Mutating a minibinder against a MarR family regulator

The starting design is a 78-residue helical minibinder that rests its second and third helices on a DNA-binding transcriptional regulator of the MarR family, from Actinomycetes.

Starting design: MPPKHPYTEADKAELIALADQALERAKAAGDENELFEALDELIDYYAPKVLLLDSRERQIAAMREIFDIADDRVEEFQ

Target: MTVDGAQLWTLNQRLLSVVMDACTRELADLGLETKEFLVLAEVEGSPYPAEIATALLLPRASVTVYVRNLAAKGFIRREIDDVDLRRHRLVLTDDGTRARDRALAALAAEYDRRLARITPRDRTELRRILTEMLAPPT

Predicted complex (target, then binder):
């Protein structure tokens, strides 16, 4: 059996697309476009727009627009540092935290439905394989 | 060199003019990084003047205004 990178890349792209597409309505009901959700989910770990851009591999200008949209929706606010006014960090509001948590739950539920198609052993192996593929180069 | 005067409406007008120039240069170059570097330098230049405002609330409001001026140019670049 021969499996190559083009086949796996295509399958990975399709899987991610199907999961996100299945959740588009539920995200929209929460007030979130797909890229807005990705930015919202990254705020807690990367509370500066430049860090979000690096983490998500998005142009900094695109992140600026998504941040403005999320702030206008009341999901995040800018908090200016008491010590260094030249920096502002992004902070989830209560509404933003609830929207993030509900969106993650929807994505997890869709992913779980797909994991249910394979054995528990294969799920464990999938996690191991993905972790190995994502490990830093040696 | 530390600033001698707090952030003023004249400083705001100067910031807007310089941010517009930075936007035009970045658009001509097709280079997002040029825009962000120029805007970061402007923020670094005006922030010490903001620190001379006489209340924390005025300092925060001024920095929000400066960030909004910068973000408007980023959005226009896109």

The binder's Glu32, Phe36 and C-terminal residues meet the target helix running from Arg60 to Arg68. Its Leu51, Ile60, Met63 and Phe67 cover the target's strand residues Ile80 and His88 and the loop residue Leu85, while acidic side chains pair with the target's Arg68, Arg78 and Arg86. All structures and binding outcomes here are computed, and none has been tested by experiment.

Each step mutates the parent sequence, meaning the best design up to that point, and is compared with it. Mutations are always in the binder.

Step 1. Is glutamate 75 to histidine predicted to be deleterious to binding of the target? Yes, deleterious. In the parent sequence, Glu75 on the third helix forms a salt bridge with the target's Arg68. A mostly neutral histidine cannot replace that charge pairing and may offer little in return, though the variant cannot be placed reliably enough to tell. Glu75 stays.

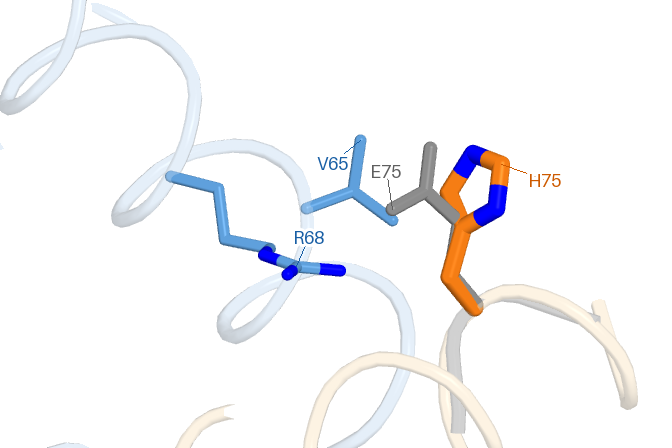
Glutamate 75 to histidine, overlaid on the parent's pose near target Val65 and Arg68, with the old side chain gray, the new one orange and target residues blue, as in all close-ups. These views use one predicted model apiece and draw its polar contacts as dashes; only those that persist from model to model count as bonds in the text.

Step 2. With alanine 47 to valine and glutamate 75 to isoleucine, is the variant predicted to be a stronger binder than the parent sequence, or a weaker one? A stronger binder. Val47, on the second helix, lies against the target's Arg86 as alanine did. Ile75 trades the salt bridge for packing on the target's Thr64, Val65 and Arg68, while the binder's Asp71 stops packing on Arg68. The bridge thus seems dispensable when a branched hydrophobic side chain covers this patch, though neither mutation can be credited alone. Both are carried forward.

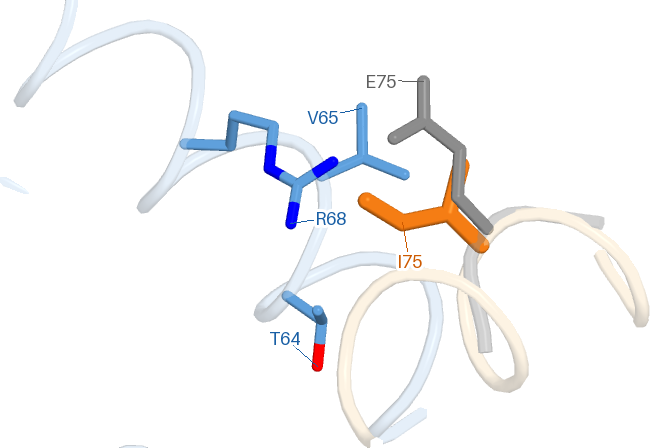
Glutamate 75 to isoleucine, with target Thr64, Val65 and Arg68.

Step 3. Is modelled binding impaired by arginine 56 to isoleucine with glutamine 59 to tyrosine? Yes, severely. On the third helix, Arg56 hydrogen-bonds to the backbone of the target's Asp82 and leans on Leu85, which Gln59 only grazes. The variant has no dependable pose. Isoleucine's side chain cannot donate that bond, and tyrosine may crowd the loop, so either could be responsible. Neither is kept.

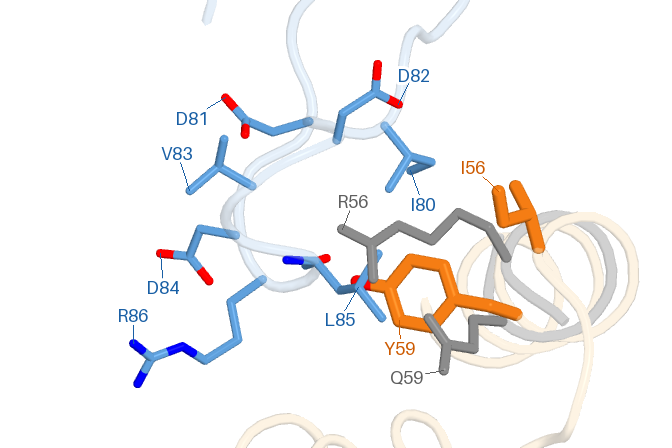
Arginine 56 to isoleucine and glutamine 59 to tyrosine, overlaid on the parent's pose beside target residues Ile80 to Arg86.

Step 4. Given phenylalanine 67 to threonine and aspartate 71 to arginine, is the variant expected to bind more tightly than the parent sequence? No; predicted binding is far weaker. Phe67, midway along the third helix, covers the target's Ile80, Arg86 and His88, and Asp71 touches Thr64 and forms a salt bridge with Arg78. No credible complex emerges, plausibly because the pair removes a broad ring and turns an attraction into a repulsion. Both are dropped.

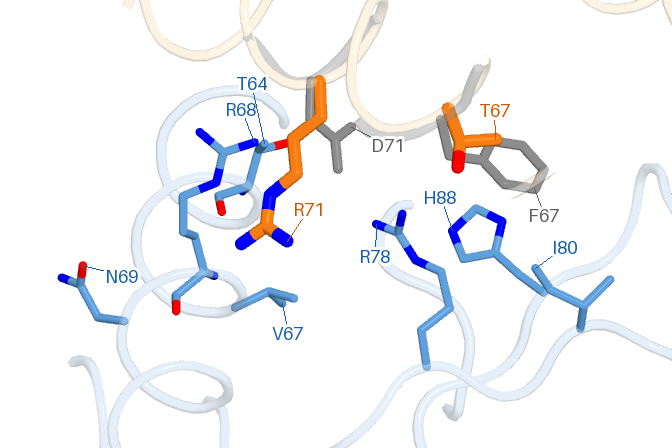
Phenylalanine 67 to threonine and aspartate 71 to arginine, overlaid on the parent's pose near target Thr64, Arg68, Arg78, Ile80 and His88.

Step 5. If isoleucine 43 to arginine were the only difference from the parent sequence, would predicted binding remain the same? No, it would increase. Ile43, on the second helix, has no consistent target contact in this parent, and Arg43 merely brushes the target's Arg86. So light a touch does not explain the gain, although a flexible, polar side chain may suit this edge of the interface. Arg43 joins the parent sequence.

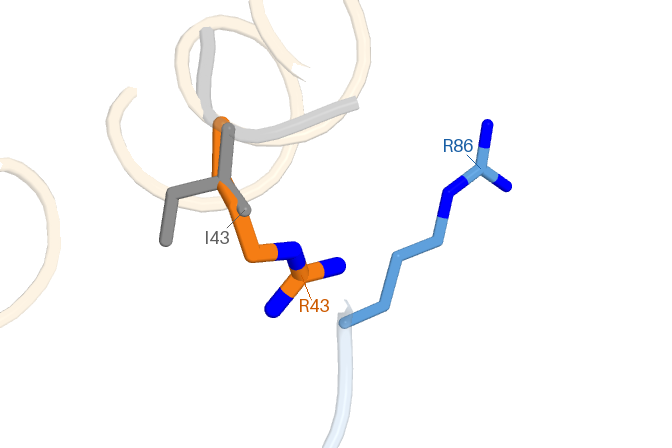
Isoleucine 43 to arginine, with target Arg86.

Step 6. Taken together, are arginine 43 to isoleucine, phenylalanine 67 to valine, aspartate 71 to proline and glutamine 78 to arginine deleterious to modelled binding? Yes, highly deleterious. They undo the previous step, shrink the ring lying on the target's Arg86 and His88, and remove the salt bridge to its Arg78. They also replace the binder's terminal Gln78, which touches the target's Ala61 and Val65 and hydrogen-bonds to Ser62. Proline could distort the third helix too, but with no reliable pose the causes cannot be separated. All are discarded.

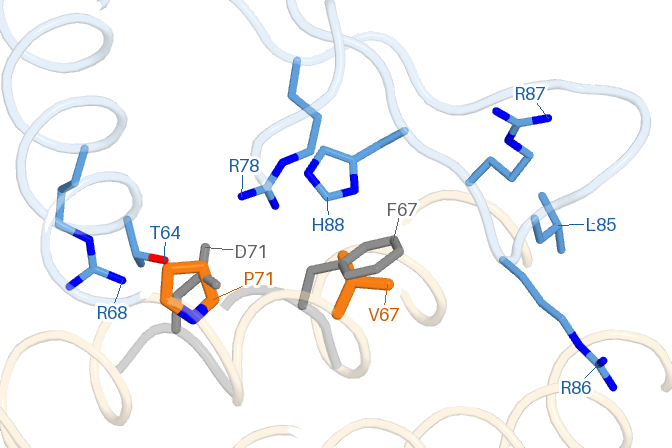
Phenylalanine 67 to valine and aspartate 71 to proline, overlaid on the parent's pose near target Thr64, Arg68, Arg78 and Leu85 to His88.

Step 7. Which better describes the arginine 43 to phenylalanine variant in the predictions: a stronger binder than the parent sequence, or a weaker one? A much weaker one. The ring packs against the target's Arg86, which arginine only skims, so the contacts do not account for the loss. Since arginine also outperforms isoleucine, this position may prefer a polar side chain to a hydrophobic one. Arg43 stays.

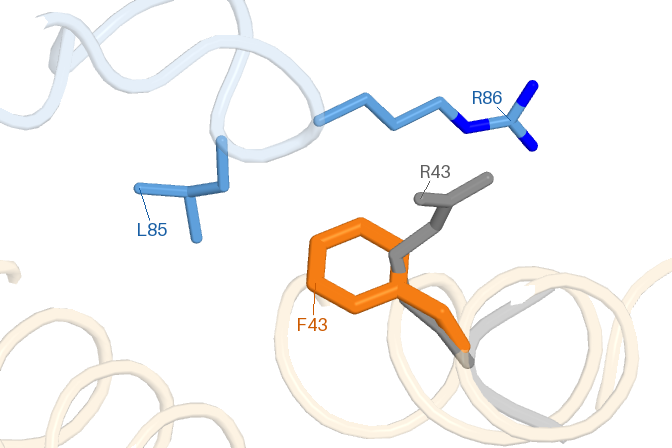
Arginine 43 to phenylalanine, with target Leu85 and Arg86.

Step 8. Is predicted binding impaired by glutamate 32 to aspartate, phenylalanine 36 to serine, aspartate 72 to glutamate and valine 74 to isoleucine in combination? Yes, impaired. On the second helix, the shorter Asp32 still touches the target's Ala61 but loses the hydrogen bond to the backbone of Arg60. Ser36 hardly reaches Arg60, whereas phenylalanine covered both residues. Glu72 loses the salt bridge to the target's Arg68, while Ile74 keeps valine's contacts with Ala61 and Thr64.

Elsewhere, the binder's Asp68 parts from the target's Arg78, and Ile75 from Thr64 and Val65. These scattered losses apparently outweigh a new bond from Arg43 to the backbone of the target's Arg86, and the set is rejected.

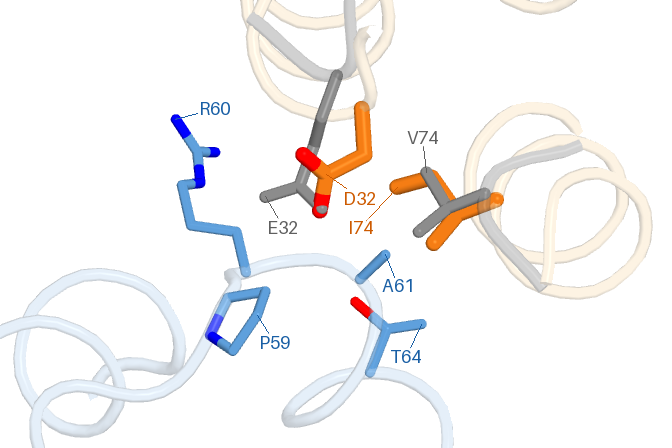
Glutamate 32 to aspartate and valine 74 to isoleucine, with target Pro59, Arg60, Ala61 and Thr64.

Step 9. With glutamate 32 to glutamine and valine 47 to glycine, is the variant predicted to bind the target more tightly than the parent sequence? No; it is expected to bind far more weakly. Glutamine removes the charge from the side chain that bonds to the backbone of the target's Arg60. Glycine leaves no side chain to rest on Arg86 and may loosen the second helix. The pose is too uncertain to show which matters more, and neither is retained.

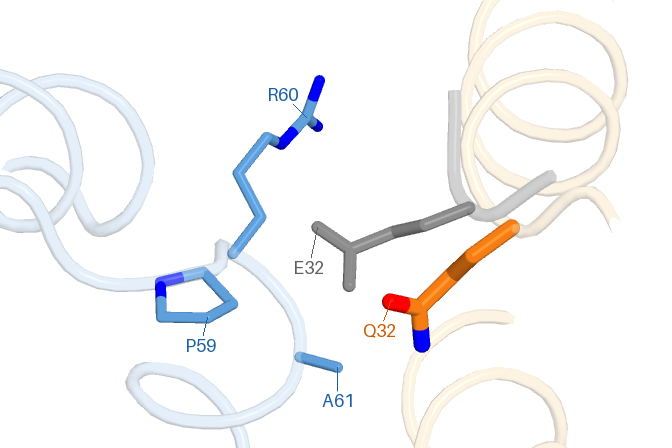
Glutamate 32 to glutamine, with target Pro59, Arg60 and Ala61.

Step 10. If arginine 64 to glutamine were the only change, would computed binding remain the same? No, it would increase. Arg64, on the third helix, only packs on the target's Ile80. Gln64 keeps that contact and adds hydrogen bonds with the target's Arg78, including to its backbone, and the binder's Phe67 now touches Arg78 too. An amide can both donate and accept hydrogen bonds, and it probably suits this strand better than a positive charge beside a target arginine. Gln64 is carried forward.

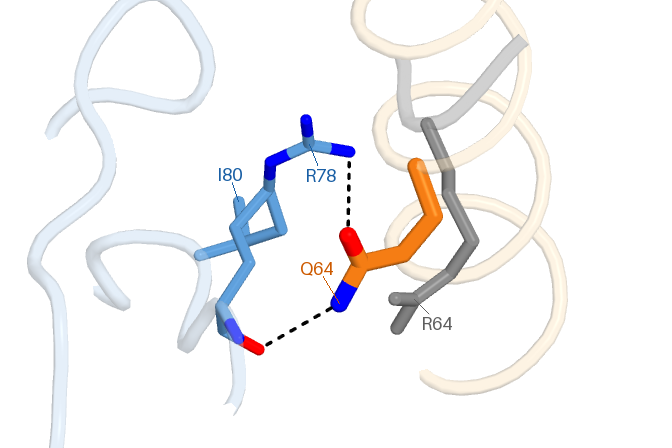
Arginine 64 to glutamine, with target Arg78 and Ile80.

Step 11. Is the combination of lysine 4 to aspartate, alanine 62 to threonine, phenylalanine 67 to tyrosine and arginine 73 to isoleucine predicted to be deleterious? No; it is advantageous in the model. Position 4, in a loop, and positions 62 and 73, on the third helix, make no lasting target contact before or after. Tyr67 keeps the ring's packing on the target's Arg78, Ile80 and His88, and its hydroxyl hydrogen-bonds to the backbone of Leu85, Arg86 and Arg87.

The binder's Glu32 also shifts its packing from the target's Ala61 to Pro59 and Arg60, gaining a bond to the Ala61 backbone. Tyrosine is the likeliest contributor, but this step does not isolate it. All four mutations enter the parent sequence.

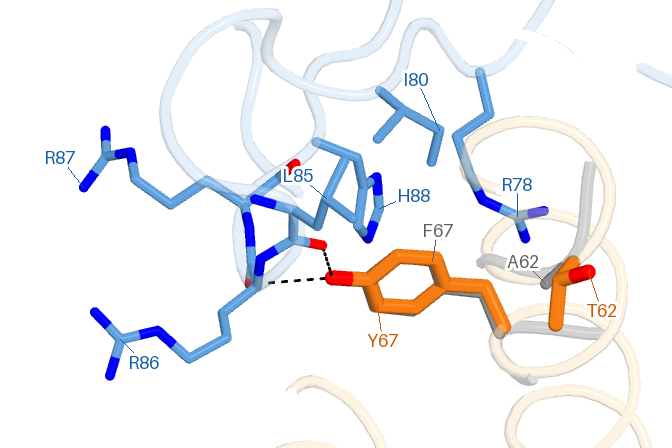
Phenylalanine 67 to tyrosine and alanine 62 to threonine, with target Arg78, Ile80 and Leu85 to His88.

Step 12. Does arginine 56 to lysine give a stronger predicted binder than the parent sequence, or a weaker one? Neither; it is expected to bind about equally. Lysine preserves the hydrogen bond to the backbone of the target's Asp82. It loses the contact with Leu85, but the binder's Val47 picks one up. Either long, basic donor appears adequate here, and Arg56 remains.

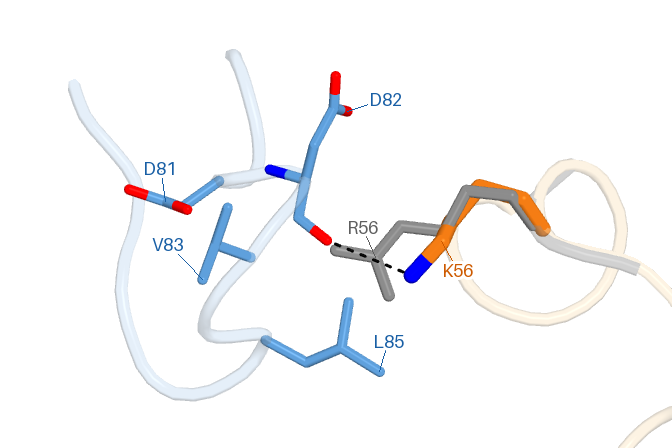
Arginine 56 to lysine, with target Asp81, Asp82, Val83 and Leu85.

Step 13. Is modelled binding impaired by glutamine 59 to tryptophan, glutamine 64 to glutamate, tyrosine 67 to aspartate and glutamine 78 to tyrosine together? Yes, greatly. Aspartate can match neither Tyr67's packing nor its reach to the target's loop backbone, and glutamate lacks the amide donor that Gln64 offers the target's Arg78. Bulky rings also arrive beside the target's Leu85 and Ser62. No trustworthy pose results, so these explanations remain conjecture. None of the mutations is kept.

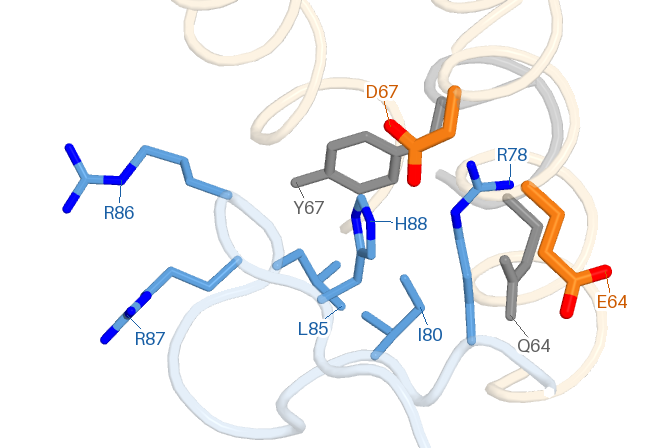
Tyrosine 67 to aspartate and glutamine 64 to glutamate, with target Arg78, Ile80 and Leu85 to His88.

Step 14. Is the glutamate 32 to alanine variant expected to bind more tightly than the parent sequence? No; predicted binding is weaker. Glu32 lies on the target's Pro59 and Arg60 and hydrogen-bonds to the backbone of Arg60 and Ala61. Alanine holds none of these contacts, and the binder's Gln78 also slips off the target's Val65. The carboxylate probably caps the start of the target helix, where backbone NH groups are exposed. Glu32 stays.

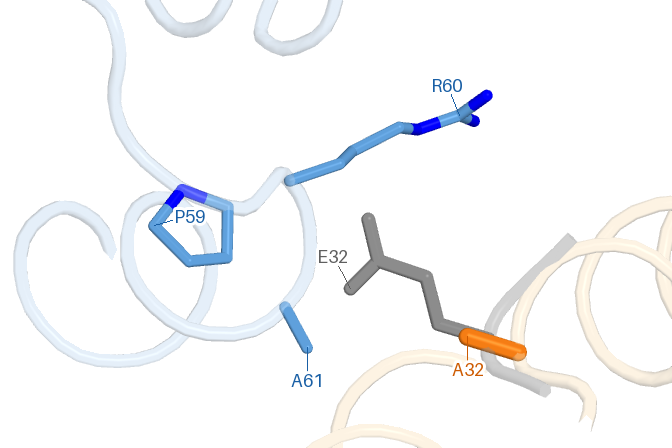
Glutamate 32 to alanine, with target Pro59, Arg60 and Ala61.

Step 15. If valine 50 to alanine and methionine 63 to glutamate were the only differences, would predicted binding remain the same? No, it would decrease sharply. Val50, on the second helix, only grazes the target's Leu85, while Met63, on the third, lies across Ile80 and Leu85. The variant finds no convincing pose. Putting a charge against this hydrophobic pair is the likelier cause, though the smaller alanine may contribute. Both are dropped.

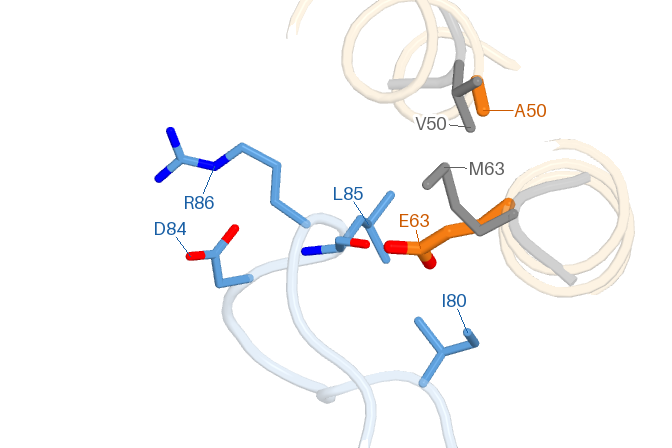
Methionine 63 to glutamate and valine 50 to alanine, overlaid on the parent's pose near target Ile80, Asp84, Leu85 and Arg86.

Step 16. Is glutamate 32 to arginine deleterious to computed binding? Yes, severely so. Arg32 just brushes the target's Pro59 and Ala61, without glutamate's backbone bonds. The binder's Arg43 also loses a bond that it makes in this parent to the backbone of the target's Arg86, and Gln78 leaves Val65. The drop exceeds that with alanine, as might be expected of a positive charge at the positive end of a helix dipole, near the target's Arg60. Glu32 is retained.

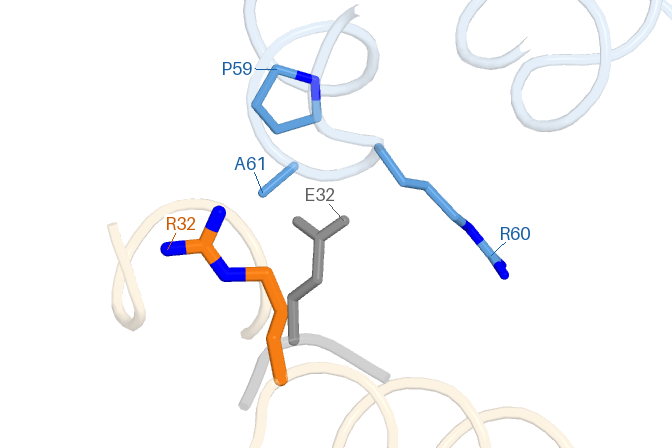
Glutamate 32 to arginine, with target Pro59, Arg60 and Ala61.

Step 17. With glutamine 64 to glutamate and aspartate 72 to tryptophan, is the variant modelled as a stronger binder than the parent sequence, or a weaker one? A weaker one. Glu64 still packs on the target's Ile80 but loses the hydrogen bonds with Arg78, and Trp72 only skims Arg68, where aspartate had a salt bridge. The binder's Asp68 switches from the target's Arg78 to Arg68, which Asp71 also engages, while Ile75 and Gln78 lose some packing on the target helix. The new charge pairs apparently fail to compensate, and neither mutation is kept.

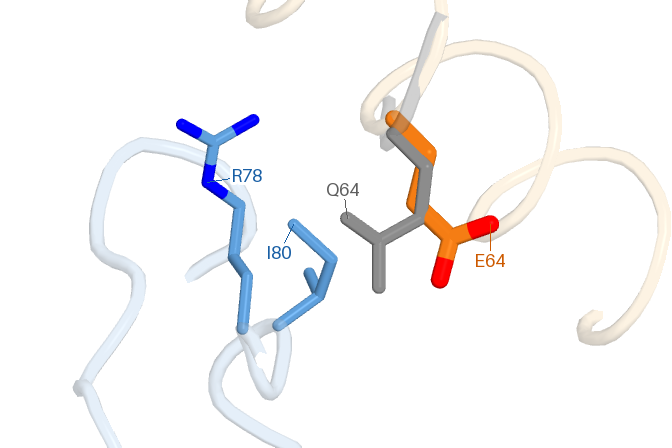
Glutamine 64 to glutamate, with target Arg78 and Ile80.

Step 18. Is predicted binding impaired by glutamine 78 to glutamate? No, it is preserved. The binder's terminal residue still touches the target's Ala61 and Val65 and hydrogen-bonds to Ser62, now packing against that serine as well. Both side chains can accept a bond from a hydroxyl, so shape may count for more than charge here. With no clear gain, Gln78 remains.

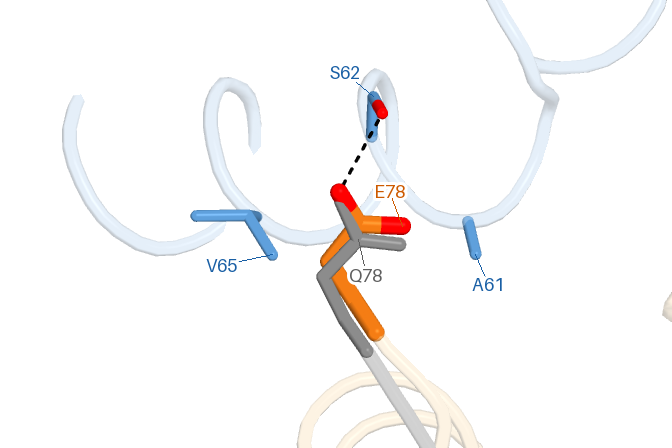
Glutamine 78 to glutamate, with target Ala61, Ser62 and Val65.

Step 19. Is the tyrosine 67 to arginine variant predicted to bind the target more tightly than the parent sequence? No; modelled binding is far weaker. Arg67 touches the target's Arg78 and hydrogen-bonds to His88, but it gives up Ile80 and the loop backbone bonds, and sets like charges close together at Arg78. The binder's Leu51 and Met63 lose their packing on the target's Leu85 and Ile80, respectively. Arg43 exchanges its backbone bond for an unfavorable approach to the charge of the target's Arg86, which Asp44 now pairs with. The ring seems to hold this whole region together, and Tyr67 stays.

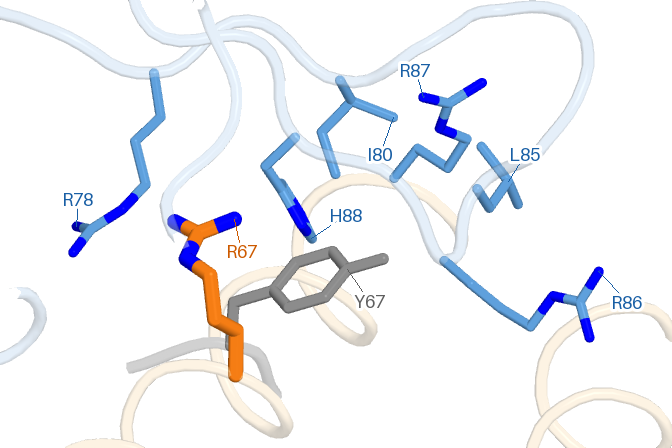
Tyrosine 67 to arginine, with target Arg78, Ile80 and Leu85 to His88.

The best design overall comes from step 11 and carries the mutations of steps 2, 5, 10 and 11. It is predicted to bind far better than the starting design, and its interface is modelled with confidence.

Final design: MPPDHPYTEADKAELIALADQALERAKAAGDENELFEALDELRDYYVPKVLLLDSRERQIATMQEIYDIADDIVIEFQ

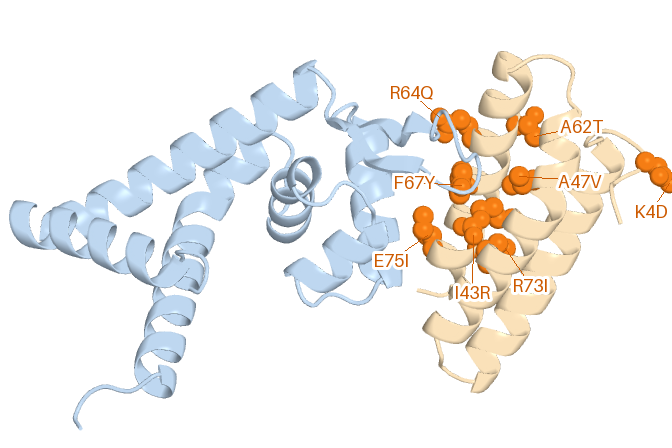
The whole final complex, with the target pale blue, the binder pale orange and the side chains that differ from the start as orange spheres.

For this target, the predictions favor a binder that holds both the helix and the neighboring strands and loop. At the strands, they favor an aromatic ring at binder position 67, with tyrosine also reaching the loop backbone, and a neutral amide at 64 facing the target's Arg78. Hydrophobic residues at binder positions 51, 60 and 63 cover the target's Ile80 and Leu85. Along the loop, the predictions favor arginine at binder position 43 and accept arginine or lysine at 56, with Val47 resting on the target's Arg86.

At the target helix, the preferred arrangement has the binder's Glu32 capping the backbone, Phe36, Val74 and Ile75 supplying packing, and glutamine or glutamate at 78 bonding to the target's Ser62. The binder's Asp68 and Asp71 pair with the target's Arg78, and Asp72 with its Arg68, although much of the support for these aspartates and the hydrophobic positions comes from contacts or combined mutations.

The predictions disfavor arginine at binder positions 32, 64 and 67, alanine at 32, phenylalanine at 43 and histidine at 75. Less directly, they argue against shrinking the ring at 67, charging position 63 or removing the acid at 71.